# Reading a minibinder interface one swap at a time

The target is a nucleotidyltransferase domain-containing protein from Sulfobacillus thermosulfidooxidans, possibly a single domain of it. The binding site spans a helix, a strand and nearby loops, and the binder is a 72-residue minibinder.

Target sequence: MDRSAILHDYIQKMVAVGHPEAIVVFGSEANHTANDESDFDFLVIEQNADPPRQRAIKYQMALRPRIIASDILVRTPEELQQAVAEGNPVMREILQKGRWVYGESSTFTTS

Starting binder sequence: MSDYTDDELLAMAEGIVDYLYREDPFMGAKNALNTGIYMLAELVGIDDDEFDDEFVERFLEIVERKRRRYRR

The predicted pose of the binder on its target:
Amino acid sequence: MDRSAILHDYIQKMVAVGHPEAIVVFGSEANHTANDESDFDFLVIEQNADPPRQRAIKYQMALRPRIIASDILVRTPEELQQAVAEGNPVMREILQKGRWVYGESSTFTTS
Amino acid sequence: MSDYTDDELLAMAEGIVDYLYREDPFMGAKNALNTGIYMLAELVGIDDDEFDDEFVERFLEIVERKRRRYRR
């Protein structure tokens, strides 16, 4: 199984159904601890007026039928900026150590 | 119409999570939790932010148990 080819395919499918400004891969795939059974963890950054629990549904549908387990978080740029300003350690870790696979990280870095 | 006990709601959650994993065995646990809570809220006619954190954790326990069943 070629995980890189599947990762690329999943990114293209998500970009086709939404309006992401960026997509960040985090967790084991980003920190070099992934194996053949590891999940993909995606943070999708998009302007989205839907309630948070509903935002990922279109992305989940676009990836079906999946062959690598994946979770998709969807946040607006404003929600991310607020989480960083509040010192949210999980969100800072994702933004600092994640792999930016779509879009540009310079929009969300302030160092 | 808030007739349902937490136990009744969690029994409904069992069926919802079975459905989700039958349709998509590789759905991540966070996605199954959030979609499952949204579906439960629609089913019982409330907003999905009305479930408290303790109920959400119990829902997550169901998700994790069923995820293991469908993935391995």

The target's helix presents R53, Q54, I57 and Q60. A loop carrying R64 and R66 leads from there into the strand at S70 to L73, and D39 lies in another loop.

All structures and outcomes here are computed, so however plausible they look, none has been measured. Each candidate is made from the best design so far and compared with it, and every swap is in the binder.

## 1. I37Y+D48Q

Suppose we introduce I37Y+D48Q: what happens to binding? It is predicted to decrease.

The binder's I37, in its second helix, and D48, in a loop, both rest against the target's R53. The swaps add a bulky ring and remove a negative charge beside that arginine. Either could be responsible, and with no reliable pose to inspect, both are dropped.

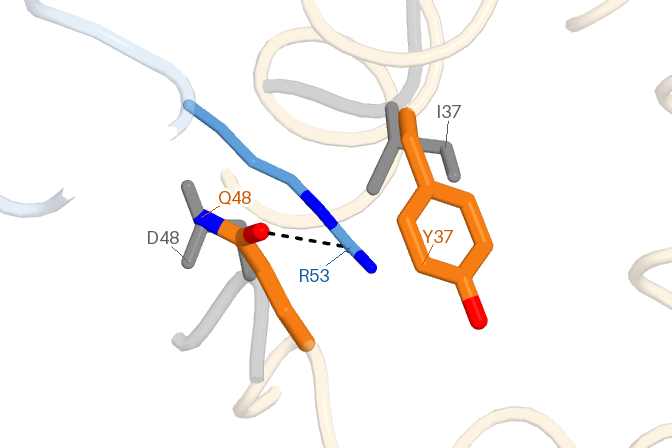
I37Y+D48Q near the target's R53, with old side chains in gray, new ones in orange and target residues in blue. Throughout, dashed lines are the polar contacts of just the one model drawn; the text goes by what most predictions agree on, which may be fewer bonds.

## 2. F26Y+G28A

How does F26Y+G28A change affinity for the target? The prediction is that it lowers it.

In the binder's loop, F26 lies against the target's R66, I67, I68 and A69, and both F26 and G28 form backbone hydrogen bonds with the target's S70. The candidate cannot be placed with confidence. The added hydroxyl or methyl may disturb this close fit, so the starting design stays.

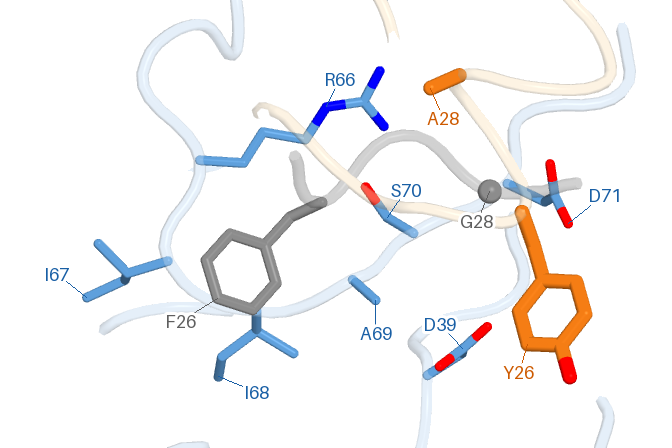
F26Y+G28A laid onto the earlier pose, beside the target's D39 and R66 to D71.

## 3. K30N

Might K30N make this a weaker binder? No, it is predicted to be stronger.

K30, in the binder's second helix, touches the target's D71 and hydrogen-bonds to it through the backbone. N30 keeps both contacts, adds a hydrogen bond to the backbone of the target's I72, and packs against L73. A short amide seems to suit the strand's exposed backbone better than a long, flexible lysine. This becomes the best design so far.

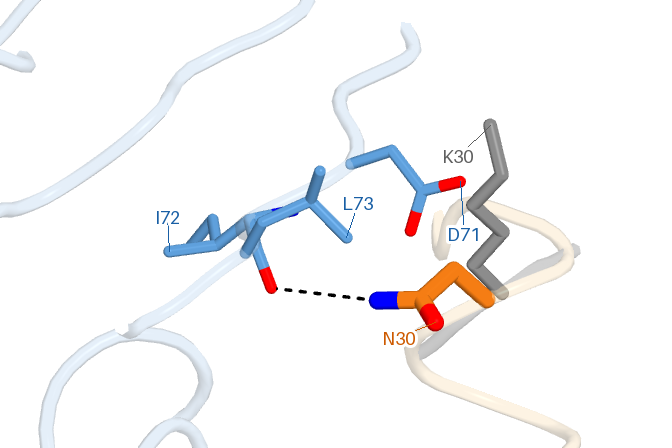
K30N beside the target's D71, I72 and L73.

## 4. V56L

Does V56L strengthen binding? No, predicted binding stays about the same.

V56, in the binder's third helix, only grazes the target's R53, and the longer leucine does likewise. The position is probably too peripheral for an extra carbon to matter. Valine stays.

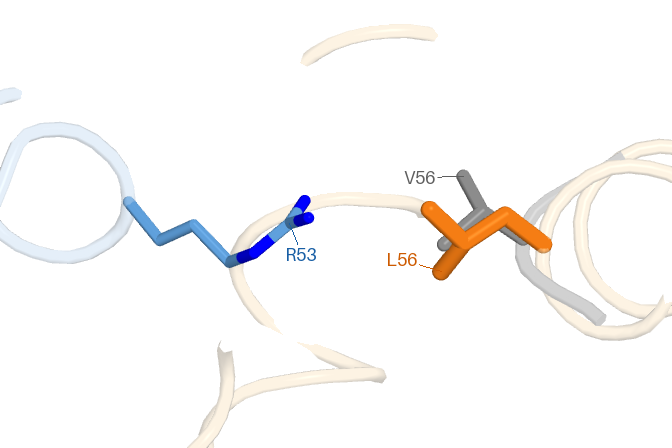
V56L near the target's R53.

## 5. N31K

Is binding lost with N31K? Predicted binding does decline, and steeply.

N31, in the binder's second helix, nestles against the target's Q60, D71 and I72. It hydrogen-bonds to D71 through its own backbone, and also to the backbone of I72. Lysine yields no dependable pose, probably because a long, charged chain cannot replace a compact amide in this spot. The swap is rejected.

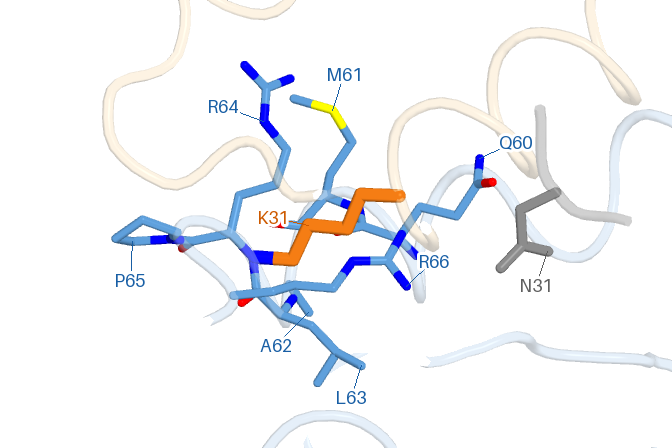
N31K laid onto the earlier pose, beside the target's Q60 to R66.

## 6. F26L+N31I

What happens to binding if we introduce F26L+N31I? It is predicted to decrease sharply.

Leucine replaces the binder's ring on the target's R66 to A69 loop, while isoleucine removes the amide facing the target's strand. The pose becomes uncertain. Losing that amide is a plausible cause, given N31K, but this pair alone cannot separate the swaps. It is set aside.

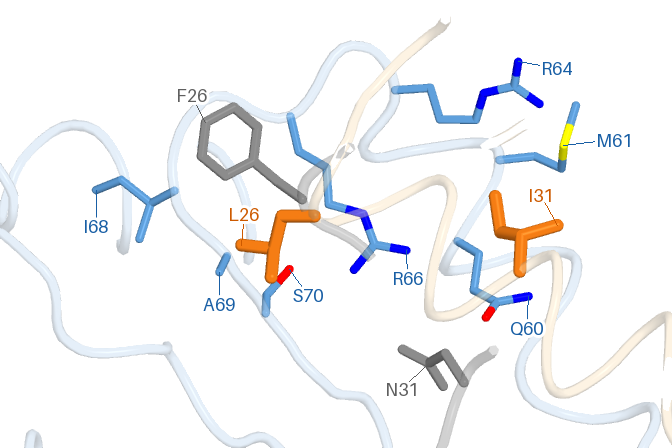
F26L+N31I laid onto the earlier pose, with target residues including Q60, R66, I68 and S70.

## 7. I37E

How does I37E change affinity? It probably lowers it, according to the prediction.

Like isoleucine, the binder's E37 lies against the target's R53, and it adds a salt bridge. However, the binder's N34 loses its hydrogen bond to that same arginine. The new charge pair may compete with an existing interaction while costing nonpolar surface, so a salt bridge is no guarantee of a gain. I37 stays.

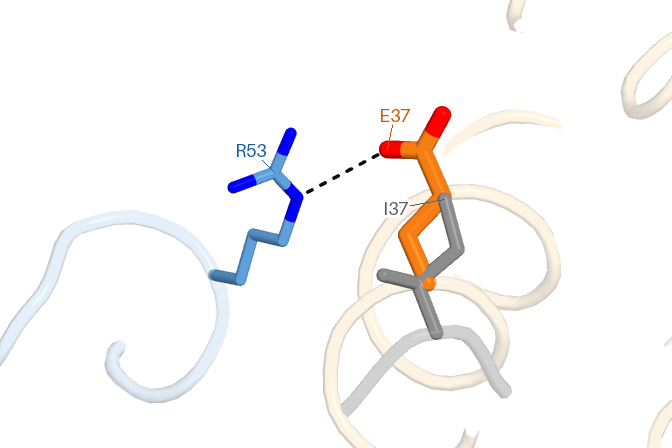
I37E beside the target's R53.

## 8. F26S

Would F26S make this a weaker binder? Yes, it is modelled as weaker.

Serine is small and polar, and is unlikely to cover the stretch from the target's R66 to A69 as the binder's phenylalanine does. No trustworthy pose emerges. Although this position bonds to the target's S70 through the backbone, its side chain appears to matter too, and the swap is discarded.

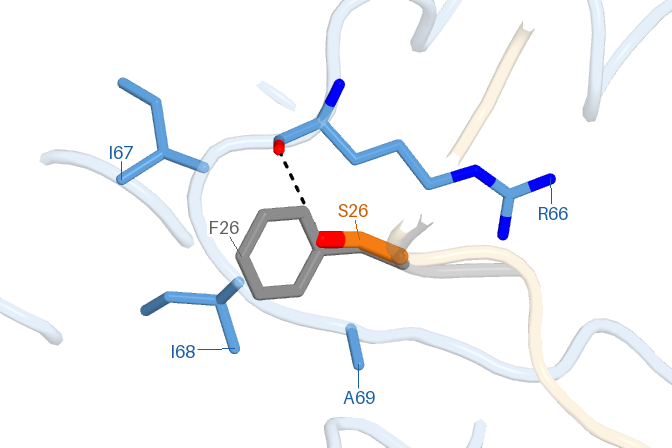
F26S beside the target's R66, I67, I68 and A69.

## 9. D24I

Does D24I strengthen binding? No, binding is expected to get weaker.

The binder's loop residue D24 touches the target's R64 and forms a salt bridge with R66. Isoleucine has no charge to offer these arginines, and the candidate finds no convincing pose. This patch seems to favor an acidic partner, and D24 is kept.

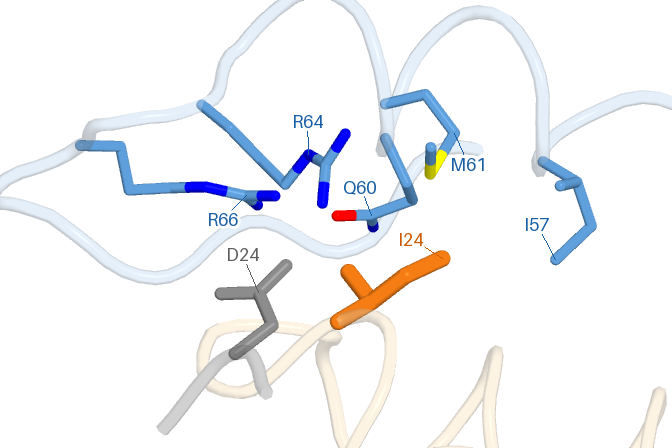
D24I with the target's I57, Q60, M61, R64 and R66.

## 10. F26Y+N34F

Is binding lost with F26Y+N34F? Yes, computed binding declines.

N34, in the binder's second helix, touches and hydrogen-bonds to the target's R53, and phenylalanine cannot supply that side-chain bond. Tyrosine again adds a hydroxyl by the target's R66 to A69 loop. The pose is unresolved, and although both candidates carrying F26Y fare worse, neither isolates it. Both swaps are left behind.

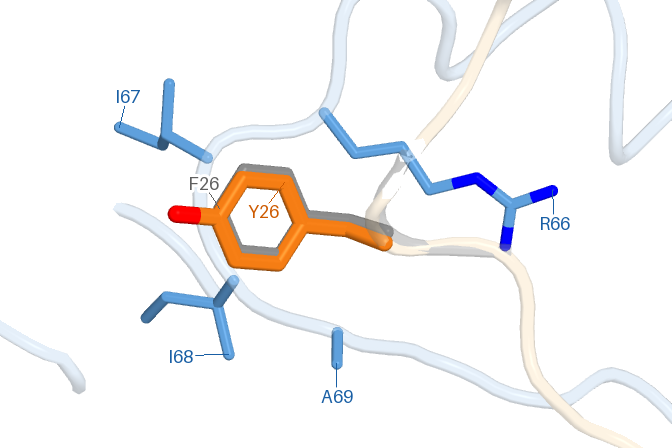
F26Y beside the target's R66, I67, I68 and A69.

## 11. N31Q+Y38Q

Say we introduce N31Q+Y38Q: what happens to binding? A large decrease is predicted.

Glutamine keeps the binder's amide at position 31 but moves it one carbon farther out, which may misalign it with the target's strand. At position 38, in the same helix, it removes a ring that rests on the target's Q54 and I57. There is no reliable pose and either swap could contribute, so neither is kept.

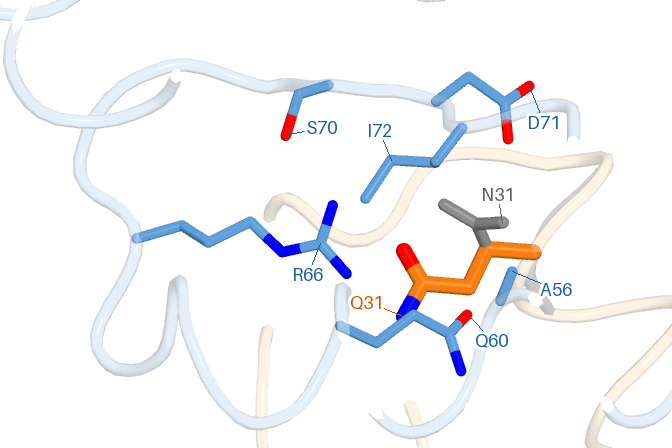
N31Q laid onto the earlier pose, with the target's A56, Q60, R66 and S70 to I72.

## 12. F26V

How does F26V change affinity? It is predicted to lower it greatly.

Valine is nonpolar like the binder's phenylalanine, but it is short and branches right beside the backbone. It may fail to reach across the target's R66 to A69 loop, or strain the backbone that pairs with S70. Without a credible pose these remain guesses, but being nonpolar is apparently not enough. F26 stays.

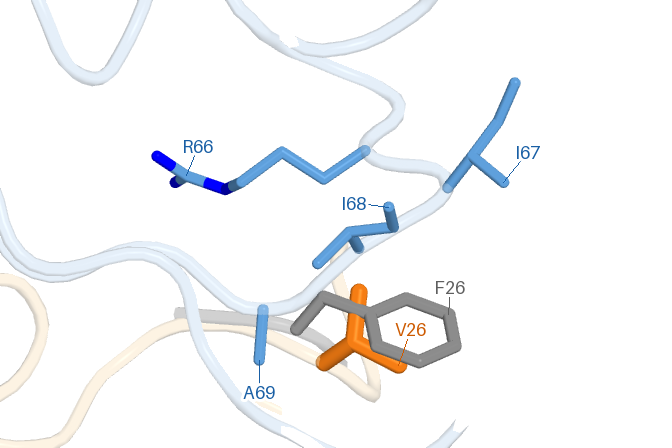
F26V beside the target's R66, I67, I68 and A69.

## 13. Y38W

Could Y38W make this a weaker binder? Not weaker, just about equivalent in the prediction.

The binder's tryptophan lies on the target's Q54 and I57, as tyrosine does. This face of the target's helix seems to have room for a larger ring without rewarding it. The best design so far keeps Y38.

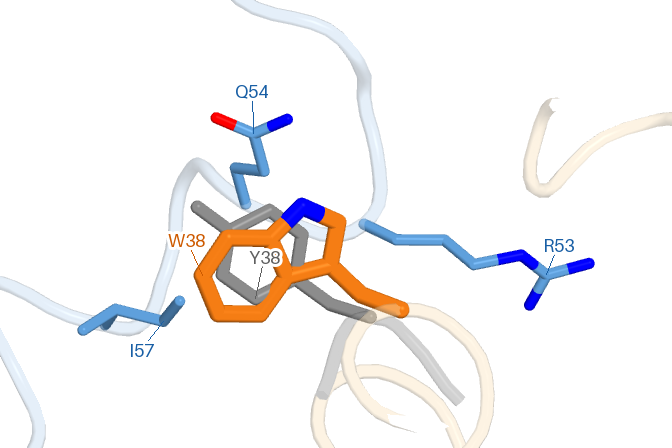
Y38W beside the target's R53, Q54 and I57.

## 14. D24K+Y38W

Does D24K+Y38W strengthen binding? No, predicted binding gets much weaker.

The candidate has no clear pose. Since Y38W alone makes little difference, D24K is the likely cause. It replaces the binder's salt bridge to the target's R66 with a positive charge facing both R64 and R66. Repulsion would explain why this reversal fares worse than the uncharged D24I. The pair is rejected.

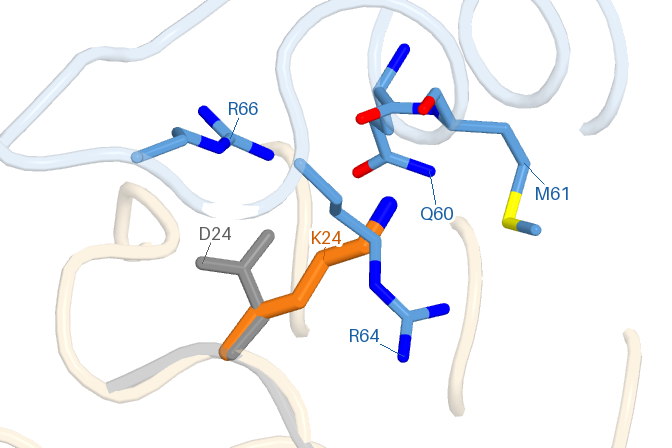
D24K laid onto the earlier pose, with the target's Q60, M61, R64 and R66.

## 15. I37M

Is binding lost with I37M? No, it is predicted to be preserved at about the same level.

Methionine maintains the binder's packing against the target's R53, and the binder's D48 gains a salt bridge to that arginine. A flexible nonpolar chain seems an adequate substitute here, though the contacts do not explain why the extra bridge brings no benefit. I37 remains.

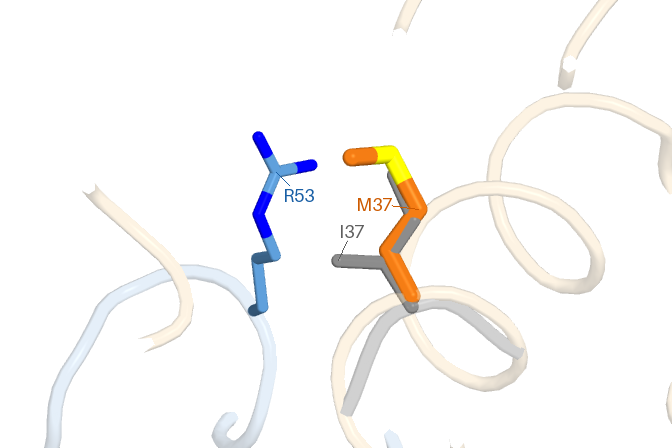
I37M beside the target's R53.

## 16. G28R

What happens to binding when we introduce G28R? It is predicted to decrease severely.

The binder's G28 pairs backbone to backbone with the target's S70. Glycine permits close approach and backbone angles that other residues find difficult. Arginine probably crowds the junction or reshapes the loop, and no firm pose is found. Glycine stays.

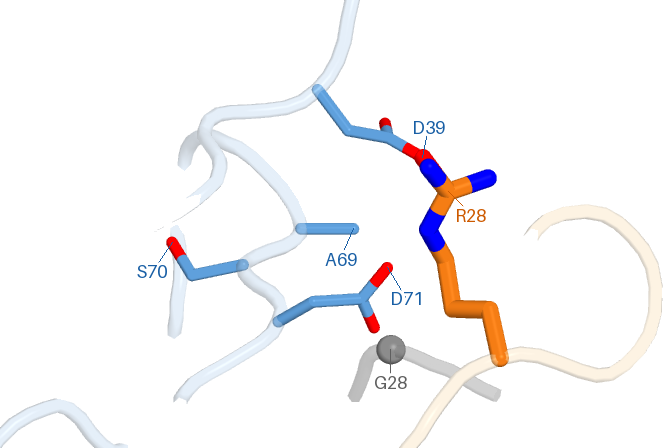
G28R with the target's D39, A69, S70 and D71.

## 17. G28V+A29N

How does G28V+A29N change affinity? It is expected to lower it a great deal.

Valine puts a branched side chain where the binder meets the target's S70. Asparagine replaces A29, which starts the binder's second helix and hydrogen-bonds through its backbone to the target's D71. The pose is again uncertain. Every candidate lacking G28 fares worse, which points toward the valine, but A29N is never tested alone. Neither is retained.

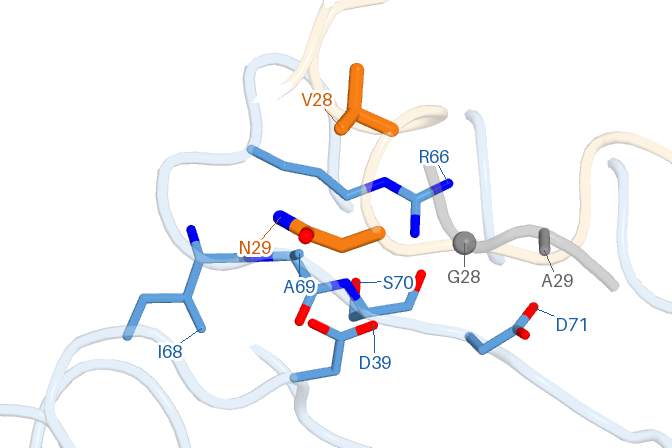
G28V+A29N laid onto the earlier pose, with the target's D39, R66 and I68 to D71.

## 18. F26L

Might F26L make this a weaker binder? No, it is in fact predicted to be stronger.

The binder's L26 preserves the packing on the target's R66, I67, I68 and A69, along with the backbone bond to S70. These unchanged contacts do not explain the gain. Leucine may simply fit more comfortably than a ring, while offering nonpolar reach that serine and valine lack. The result also points to N31I as the problem in candidate 6. F26L joins K30N in the best design so far.

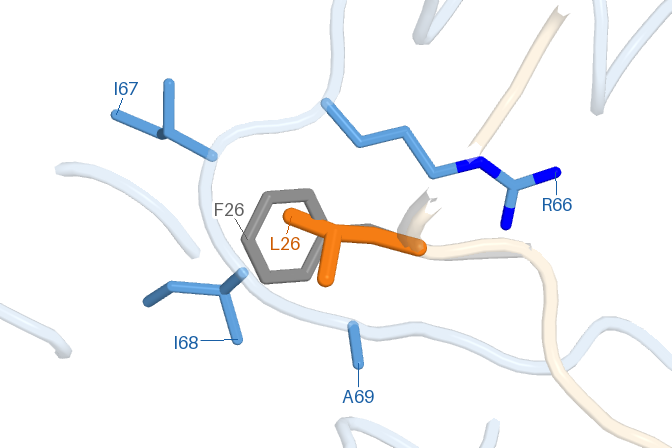
F26L beside the target's R66, I67, I68 and A69.

## 19. M27L+Y38L

Does M27L+Y38L strengthen binding? Yes, it is predicted to.

The binder's loop residue M27 only brushes the target's Q60, R66 and S70, whereas L27 settles against Q60. At position 38, leucine shifts the packing from the target's Q54 and I57 to R53 and Q54. Elsewhere in the binder, D48 gains a salt bridge to R53, and N30 stops packing on the target's D71 but keeps its hydrogen bonds. The leucines may fit the target's helix more snugly, though neither can be credited separately. Both are carried forward.

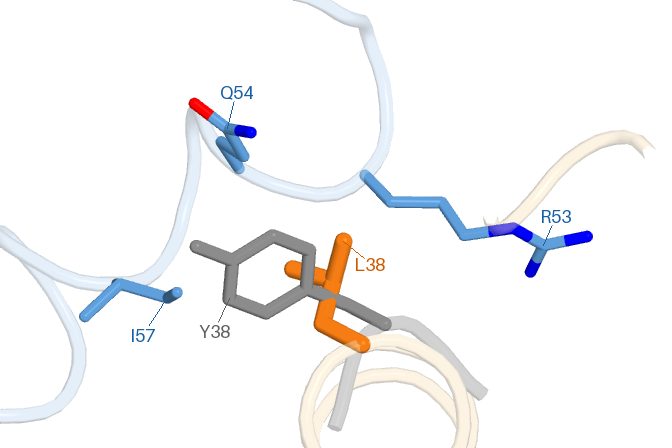
Y38L beside the target's R53, Q54 and I57.

## What this target wants from a binder

The best design overall is candidate 19, carrying F26L+M27L+K30N+Y38L. Its interface is modelled with confidence, and its predicted binding is far better than that of the starting design.

Final binder sequence: MSDYTDDELLAMAEGIVDYLYREDPLLGANNALNTGILMLAELVGIDDDEFDDEFVERFLEIVERKRRRYRR

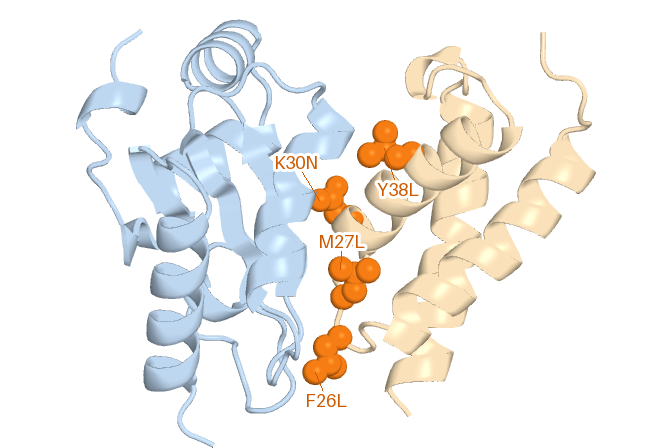
The final complex, with the target in pale blue, the binder in pale orange and side chains that differ from the start as orange spheres.

Along the target's S70 to L73 strand, the predictions favor a close approach with hydrogen bonds to the backbone. That means glycine at binder position 28 and asparagines at 30 and 31. Every candidate that replaces G28 or N31 fares worse, usually by a wide margin.

Against the target's R64 to A69 loop, they favor an acid at binder position 24 and a nonpolar side chain with enough reach at 26, where leucine does best. The swaps to avoid are a neutral nonpolar or positive residue at 24, and a short one such as serine or valine at 26.

On the target's helix, they favor nonpolar packing from isoleucine or methionine at binder position 37, and the leucines at 27 and 38 as a pair. The binder's N34 and D48 give the target's R53 polar partners, while another acid at 37 is disfavored. Extra bulk at 38 or 56 brings no predicted gain.

The final model also retains salt bridges from the binder's E23 to the target's R64 and from the binder's R67 and R71 to the target's D39, plus a hydrogen bond from the binder's T35 to the target's Q60. These positions are never varied, so their importance is untested. Overall, the predictions favor well-fitted, medium-sized side chains that leave the backbone pairing with the target's strand intact.